Designing a minibinder for the glycine cleavage system H protein

One lysine stands out on the glycine cleavage system H protein of Tropheryma whipplei, in the loop where this protein family carries its lipoyl group. That loop and the acidic strands beside it form the site for an 85-residue helical minibinder. Nothing here has been measured: every structure and every effect on binding is a prediction.

Target sequence: MFDESDLVYSKEHEWVFIDDDIAWVGITKYAVKKLGDIVYIDLPSQDALIVQGECVGEIESTKSVSEIYSPVSGRVIAVNEDVISSPGLLNSDSSVWLFKAECENIPELMDWGQYSEYTKE

Starting binder sequence: SLYMEEKRRVQAAFLEFLEDAEEAREAGDDRAKRRAVADFFRALDEIYEYFRERAASPEAEAEFRRLVERFHYAGRKVLEIFLAQ

Structure prediction before any mutation:
Amino acid sequence: MFDESDLVYSKEHEWVFIDDDIAWVGITKYAVKKLGDIVYIDLPSQDALIVQGECVGEIESTKSVSEIYSPVSGRVIAVNEDVISSPGLLNSDSSVWLFKAECENIPELMDWGQYSEYTKE
Amino acid sequence: SLYMEEKRRVQAAFLEFLEDAEEAREAGDDRAKRRAVADFFRALDEIYEYFRERAASPEAEAEFRRLVERFHYAGRKVLEIFLAQ
Repeated sequence: MFDESDLVYSKEHEWVFIDDDIAWVGITKYAVKKLGDIVYIDLPSQDALIVQGECVGEIESTKSVSEIYSPVSGRVIAVNEDVISSPGLLNSDSSVWLFKAECENIPELMDWGQYSEYTKE
Repeated sequence: SLYMEEKRRVQAAFLEFLEDAEEAREAGDDRAKRRAVADFFRALDEIYEYFRERAASPEAEAEFRRLVERFHYAGRKVLEIFLAQ
């Protein structure tokens, strides 16, 4: 998938990859480790308008219930149906994307070095 | 809103279930694991009935029913995981 150095990160433990104004969004390995076995993922609908910092979904796991906050503002153009059908895919590979959004402005997010320091330990 | 208040009750019930199920898992007690999920399902039923009696519209009730069905599914999946251990 993507190298960590190609990604930007939110404080809510989402990673983002930007390609031609398309943001690919997922959750970090750190987040997956904290969640444990993931049993359900609620994601935004295709064509939904999303705003950076707003809750757009949820994750239920064997350890917790966690909200997904959008790291970008834009319009959802794709949702990963494989991960919805089999949430445990994220436990095997946290680089699997959750949704894609078309966005014009790239928000100020952390690089790998900043994120690594933010999640130290 | 009524939806958000009762959603928080659903989430709290799920977290209580996770605590009970984890305790049962540590004890190796499959009967207790099943009891934990049964208690959770009863809590979901009670919360759903409370909401249904007070729902502003059929659409609001349907939305909350989908939420309850989601957590019913999540509870079964957690049980399946813990029974496989």

The binder's first and third helices face the site. On the target, Thr62, Lys63 and Ser64 form the loop, and Asp37 lies in another. The strands contribute Val39, Tyr40, Asp42, Glu58, Glu60, Ser61, Val65 and Glu67. Each variant makes one swap in the best design so far and is compared with it.

1. If only variants that improve binding are worth keeping, does F14K qualify? It doesn't; predicted binding falls sharply. The binder's Phe14, in the first helix, rests against the target's Glu60 and Val65, while the lysine variant finds no convincing way to dock. A positive charge might seem suited to a glutamate, but a thin, flexible chain probably cannot replace the ring's broad nonpolar face.

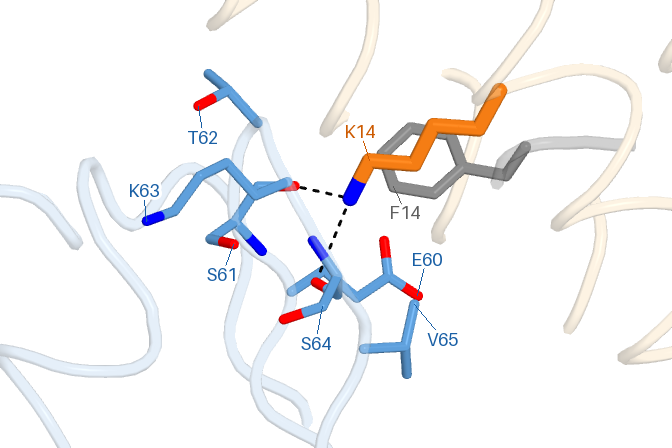
F14K beside the target's Glu60 and Val65, with the old side chain gray, the new one orange and target residues blue, as in all the close-ups. Throughout, dashed lines are the polar contacts of just the one model drawn; only those that persist from model to model count as bonds in the text.

2. Would you expect R70W to change the binder's hold on the target? The modelled hold becomes much looser. In the third helix, the binder's Arg70 lies against the target's Tyr40 and forms salt bridges with Asp42, Glu58 and Glu60. With tryptophan, the binder has no reliable placement. A bulky, uncharged ring system likely leaves this acidic cluster without a partner.

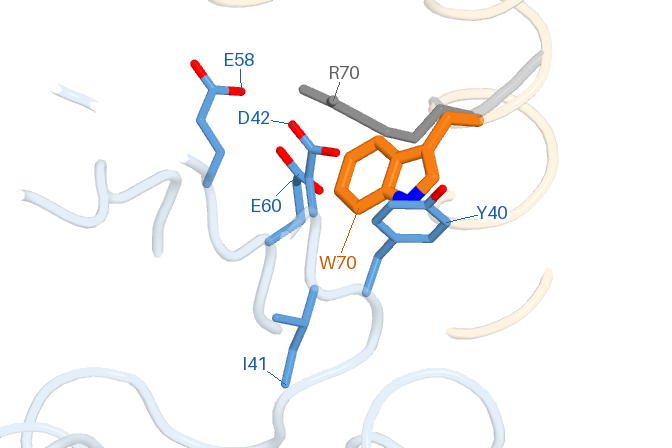
R70W, overlaid on the earlier design's pose, near the target's Tyr40, Asp42, Glu58 and Glu60.

3. Is A27E an improvement or a regression? Neither; it is predicted to perform on par. Binder position 27 lies in the first helix, away from the interface, and neither alanine nor glutamate keeps any contact with the target. The added negative charge is presumably too remote to matter. The alanine stays.

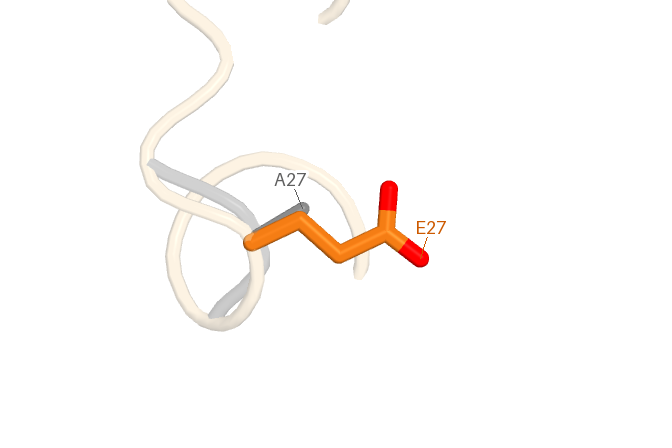
A27E, with no target residue near enough to draw.

4. Is R70Y anything to worry about? Yes, binding is predicted to worsen greatly. The binder again gives up the arginine that pairs with the target's Asp42, Glu58 and Glu60, and no trustworthy complex emerges. Tyrosine can donate a hydrogen bond, but it has no positive charge, and its hydroxyl seems a poor substitute among these carboxylates.

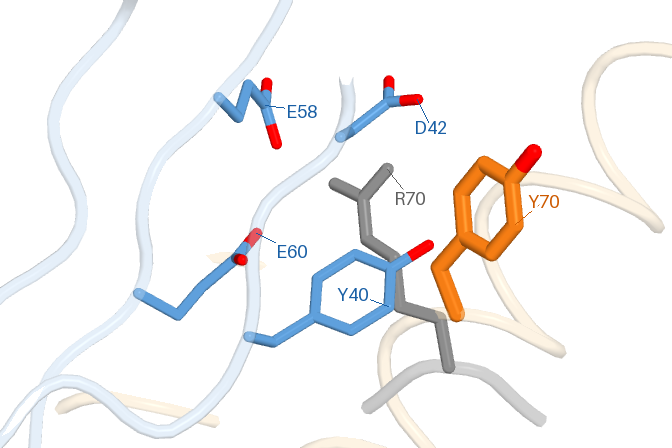
R70Y with the target's Tyr40, Asp42, Glu58 and Glu60.

5. Is I81V a good idea or a bad one? A bad one; computed binding drops. Late in the third helix, the binder's Ile81 touches the target's Asp37 and Thr62. Valine, a carbon shorter, reaches only Thr62. The binder's Ala74 picks up a contact with the target's Glu60, but that apparently does not make up for the thinner packing at this edge.

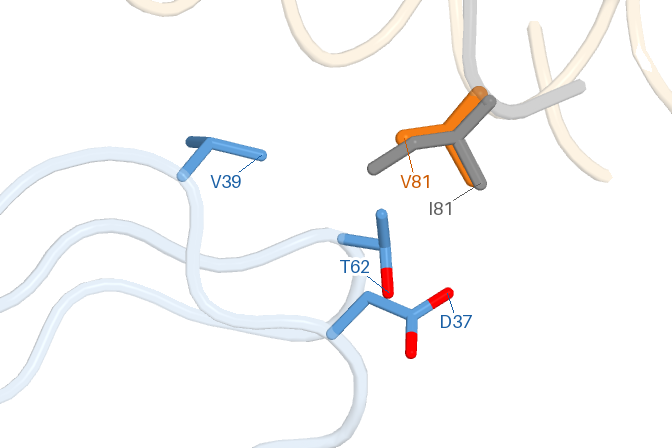
I81V near the target's Asp37, Val39 and Thr62.

6. Does L18F earn a place as a gain in binding? It doesn't; predicted binding goes far down. The binder's Leu18, in the first helix, fits against the target's loop at Thr62, Lys63 and Ser64. Phenylalanine leaves the docking uncertain. Since both side chains are hydrophobic, shape is the likely issue: a larger, flat ring may not settle where the branched leucine does.

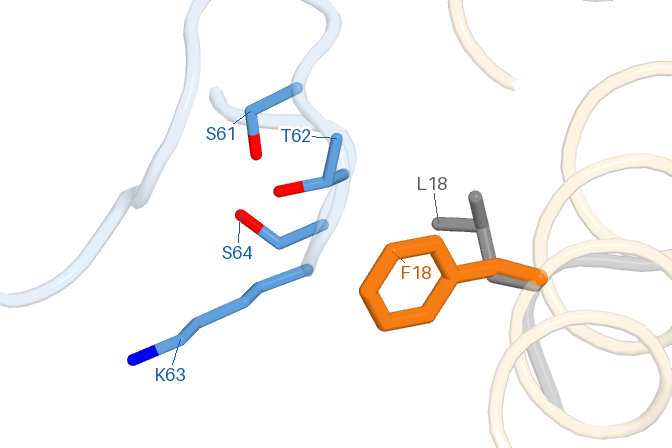
L18F, overlaid on the earlier design's pose, beside the target's Thr62, Lys63 and Ser64.

7. Should L18N be expected to alter the binder's grip? Yes, the predicted grip loosens greatly. Leucine's fit against the target's Thr62, Lys63 and Ser64 gives way to a complex with no dependable arrangement. Asparagine is close to leucine in size, but its amide is polar and costly to take out of water. This spot seems to need nonpolar character as well as a suitable shape.

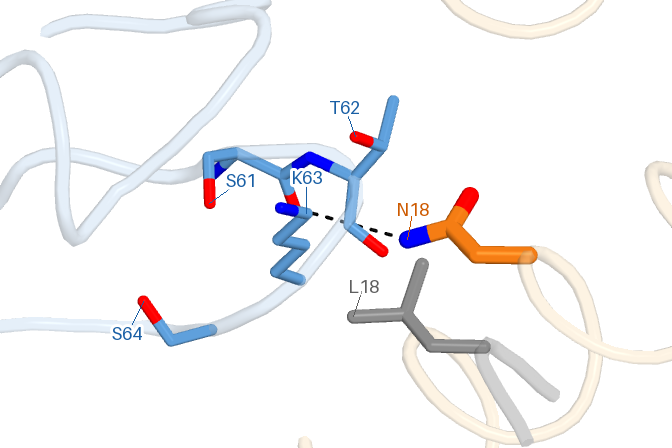
L18N next to the target's loop residues Thr62, Lys63 and Ser64.

8. Is A74G a step forward or a step back? A step back for predicted binding. The binder's Ala74, in the third helix, only grazes the target's Val39 and Glu60, and glycine does the same, so the contacts do not explain the loss. One possibility is that glycine's flexibility unsettles the helix, which also carries Arg70.

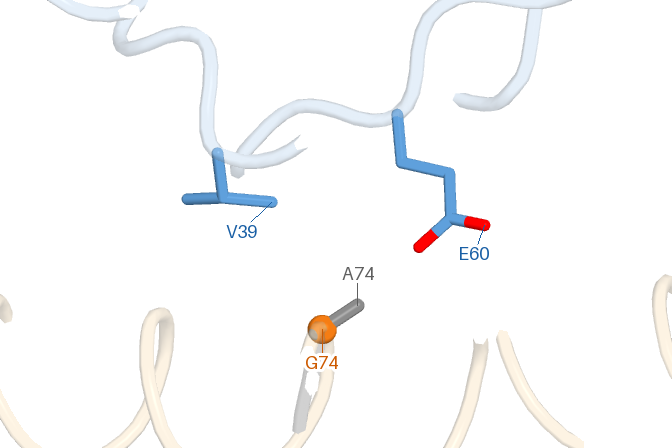
A74G with the target's Val39 and Glu60.

9. Is there cause for concern with F82N? Yes, binding is expected to weaken. Near the end of the third helix, the binder's Phe82 leans on the target's Thr62, whereas asparagine makes no lasting contact. Threonine offers a methyl group to a hydrophobic neighbor, and a short polar side chain is probably ill suited to covering it.

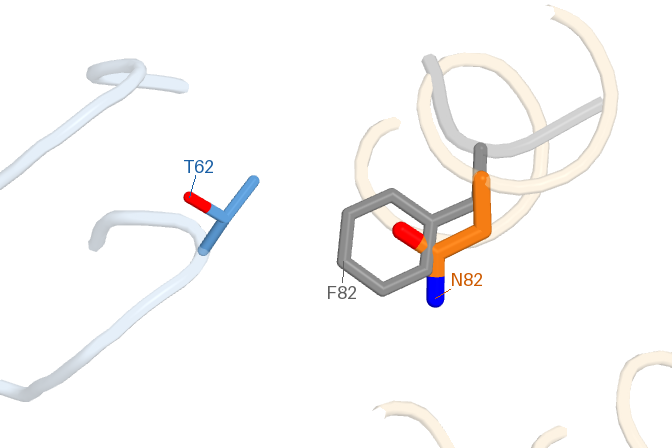
F82N beside the target's Thr62.

10. How about F14Y, good idea or bad? Good idea; predicted affinity rises. Tyrosine keeps the ring against the target's Glu60 and Val65 and adds a hydrogen bond to the backbone of Ser61. The binder's Gln11 loses its hydrogen bond to the target's Glu58, yet the trade is favorable. Unlike lysine, tyrosine adds polarity while preserving the aromatic packing, which plausibly explains the difference. F14Y is carried forward.

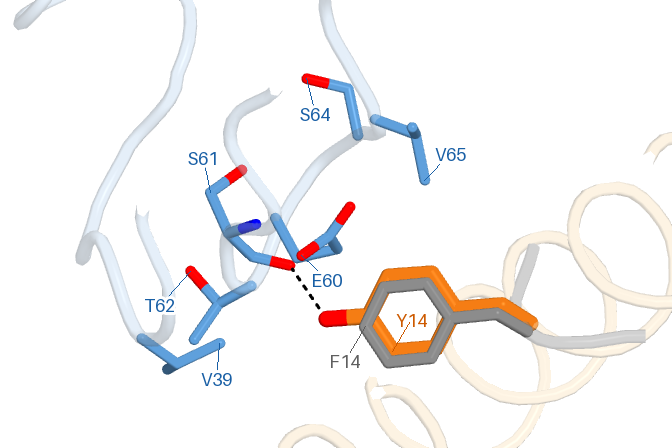
F14Y among the target's Glu60, Ser61 and Val65.

11. With Tyr14 now in the binder, does L18N qualify as an improvement? It doesn't; computed binding again falls steeply. In the best design so far, Leu18 sits against the target's Thr62 and Lys63, and with asparagine the binder once more lacks a credible docking position. The new hydrogen bond one helical turn away apparently cannot stand in for nonpolar packing on the loop.

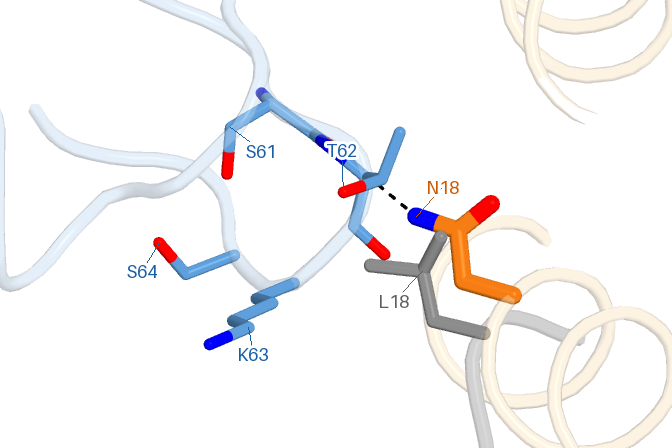
L18N in the Tyr14 design, near the target's Thr62 and Lys63.

12. Would you expect L15M to shift the binder's hold? The predicted hold is essentially unchanged. The binder's Leu15, in the first helix, touches the target's Ser64, and methionine does likewise. The hydrogen bond from the binder's Gln11 to the target's Glu58 returns, with no clear benefit. Either hydrophobic side chain seems to serve at this margin of the site, and leucine is retained.

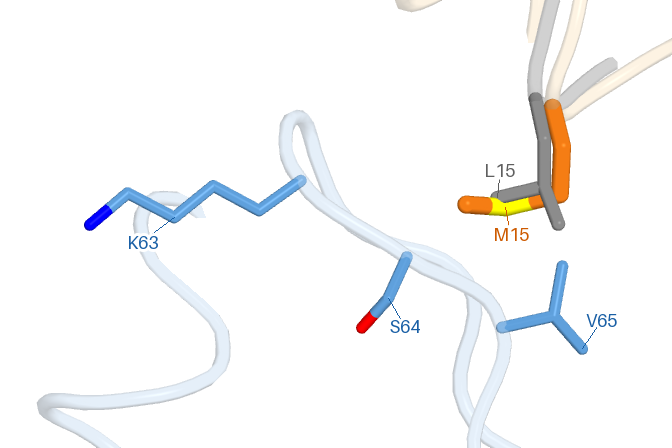
L15M with the target's Lys63, Ser64 and Val65.

13. For binding, is F71W an advance or a setback? The prediction is a large setback. The binder's Phe71, in the third helix, meets the target's Glu60, and tryptophan reaches Val65 as well. Elsewhere, the binder's Gln11 regains its hydrogen bond to Glu58, and Arg70 presses against the target's Asp42. These added contacts do not account for the result. The larger ring may strain the fit between the binder's helices, but that is a guess.

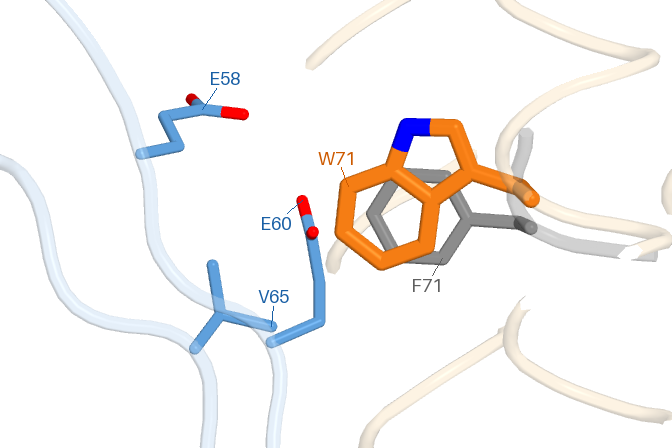
F71W near the target's Glu58, Glu60 and Val65.

14. Should V37L give us pause? No, it is predicted to enhance binding. The binder's Val37 belongs to the second helix, and neither it nor leucine has a steady contact with the target, so the interface offers no explanation. Leucine favors helices more than valine does and might steady the bundle that supports the binding face. V37L joins F14Y in the best design so far.

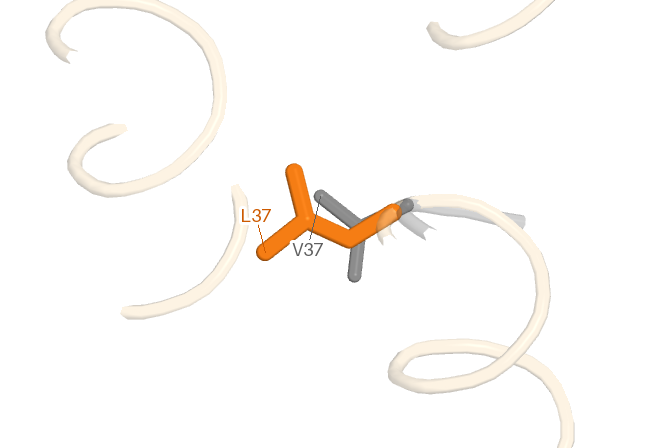
V37L, with no target residue within drawing range.

15. Is L18S a wise swap or an unwise one? Unwise; modelled binding drops a long way. Where the binder's Leu18 rests on the target's Thr62 and Lys63, serine merely brushes Thr62. It is both small and polar, and likely leaves the loop uncovered. Together with the phenylalanine and asparagine variants, this points to a need for a medium-sized aliphatic side chain.

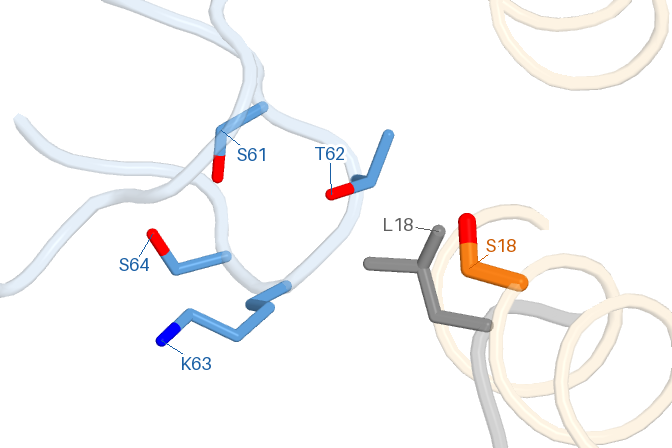
L18S beside the target's Thr62 and Lys63.

16. If a swap has to improve binding to stay, does R70K make the cut? It doesn't; predicted binding is far weaker. Lysine still lies against the target's Tyr40, also leans on Glu60, and keeps the salt bridges to Glu58 and Glu60, but the one to Asp42 is gone. Charge alone therefore seems insufficient. Arginine's broad guanidinium group can probably span the acidic cluster in a way that neither lysine nor the aromatic replacements can.

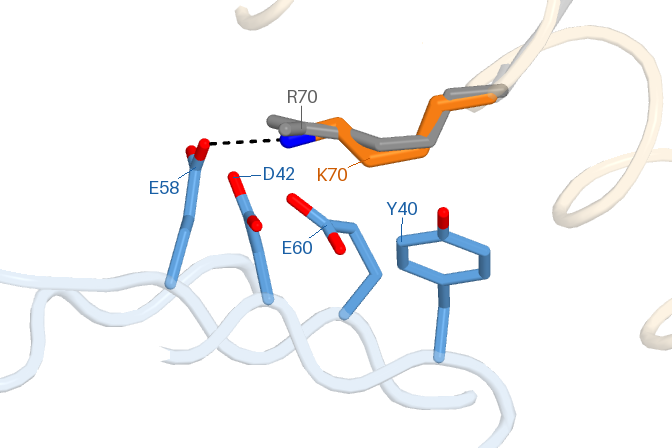
R70K among the target's Tyr40, Asp42, Glu58 and Glu60.

17. Would L15V make a difference to the binder's grip? No, the computed grip stays about the same. The shorter valine loses Leu15's contact with the target's Ser64, while the binder's Leu18 now touches that serine. The neighbor may be compensating, or the contact may matter little. As with methionine, position 15 appears tolerant, and the leucine stays.

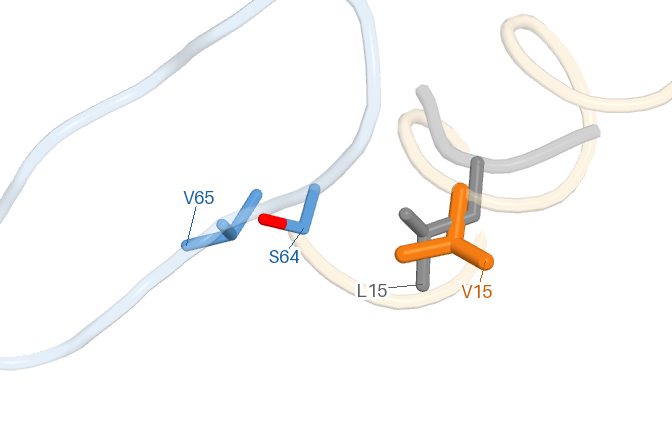
L15V near the target's Ser64 and Val65.

18. Is Q11K an improvement or a regression over the best design so far? An improvement in predicted binding. In the first helix, the binder's Gln11 at this stage only rests on the target's Val65. Lysine keeps that contact and adds salt bridges to Glu58 and Glu67. Its long stem likely covers the valine while its charged tip reaches the acids, and no aromatic ring is sacrificed as in F14K. The swap is kept.

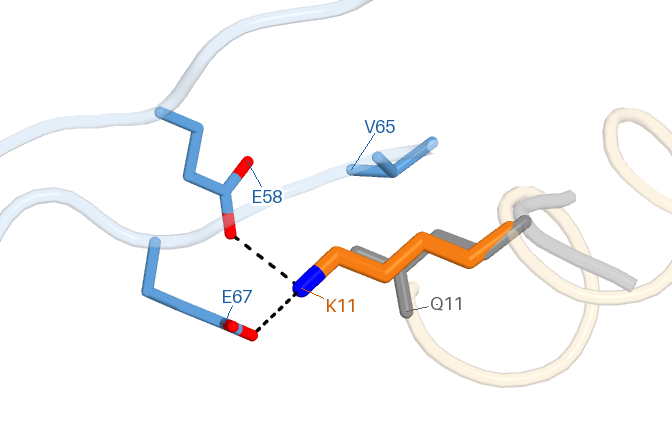
Q11K with the target's Glu58, Val65 and Glu67.

The best design overall combines F14Y, V37L and Q11K. It is predicted to bind far better than the starting design, and its modelled interface is well defined.

Final binder sequence: SLYMEEKRRVKAAYLEFLEDAEEAREAGDDRAKRRALADFFRALDEIYEYFRERAASPEAEAEFRRLVERFHYAGRKVLEIFLAQ

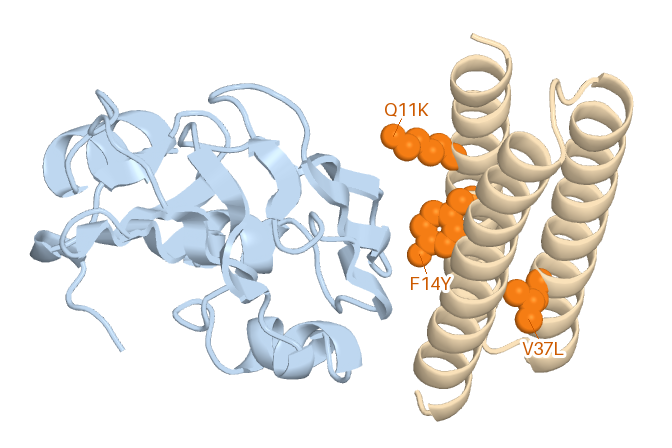
The whole final complex, with the target pale blue, the binder pale orange and the side chains that differ from the start as orange spheres.

So what does this target want from a binder? The predictions favor positive charge along its acidic strands. Arginine at binder position 70 spans the target's Asp42, Glu58 and Glu60, and lysine at 11 pairs with Glu58 and Glu67. Position 14 wants an aromatic ring over the target's Glu60 and Val65, preferably tyrosine, which also bonds to the Ser61 backbone.

Around the target's Thr62 and Lys63, the predictions favor well-fitted hydrophobic groups: leucine at binder position 18, isoleucine at 81 and phenylalanine at 82. Phenylalanine at 71 and alanine at 74 are worth keeping, and leucine at 37 seems to help from outside the interface. Positions 15 and 27 tolerate the swaps tried. The binder's Lys7, Tyr73, Lys77 and Val78 also touch the target, but their importance is untested.

The predictions argue against replacing the binder's Arg70, even with lysine, and against a lysine at 14, a polar or aromatic residue at 18, or tryptophan at 71. They also disfavor, less strongly, trimming the side chains at 74, 81 and 82.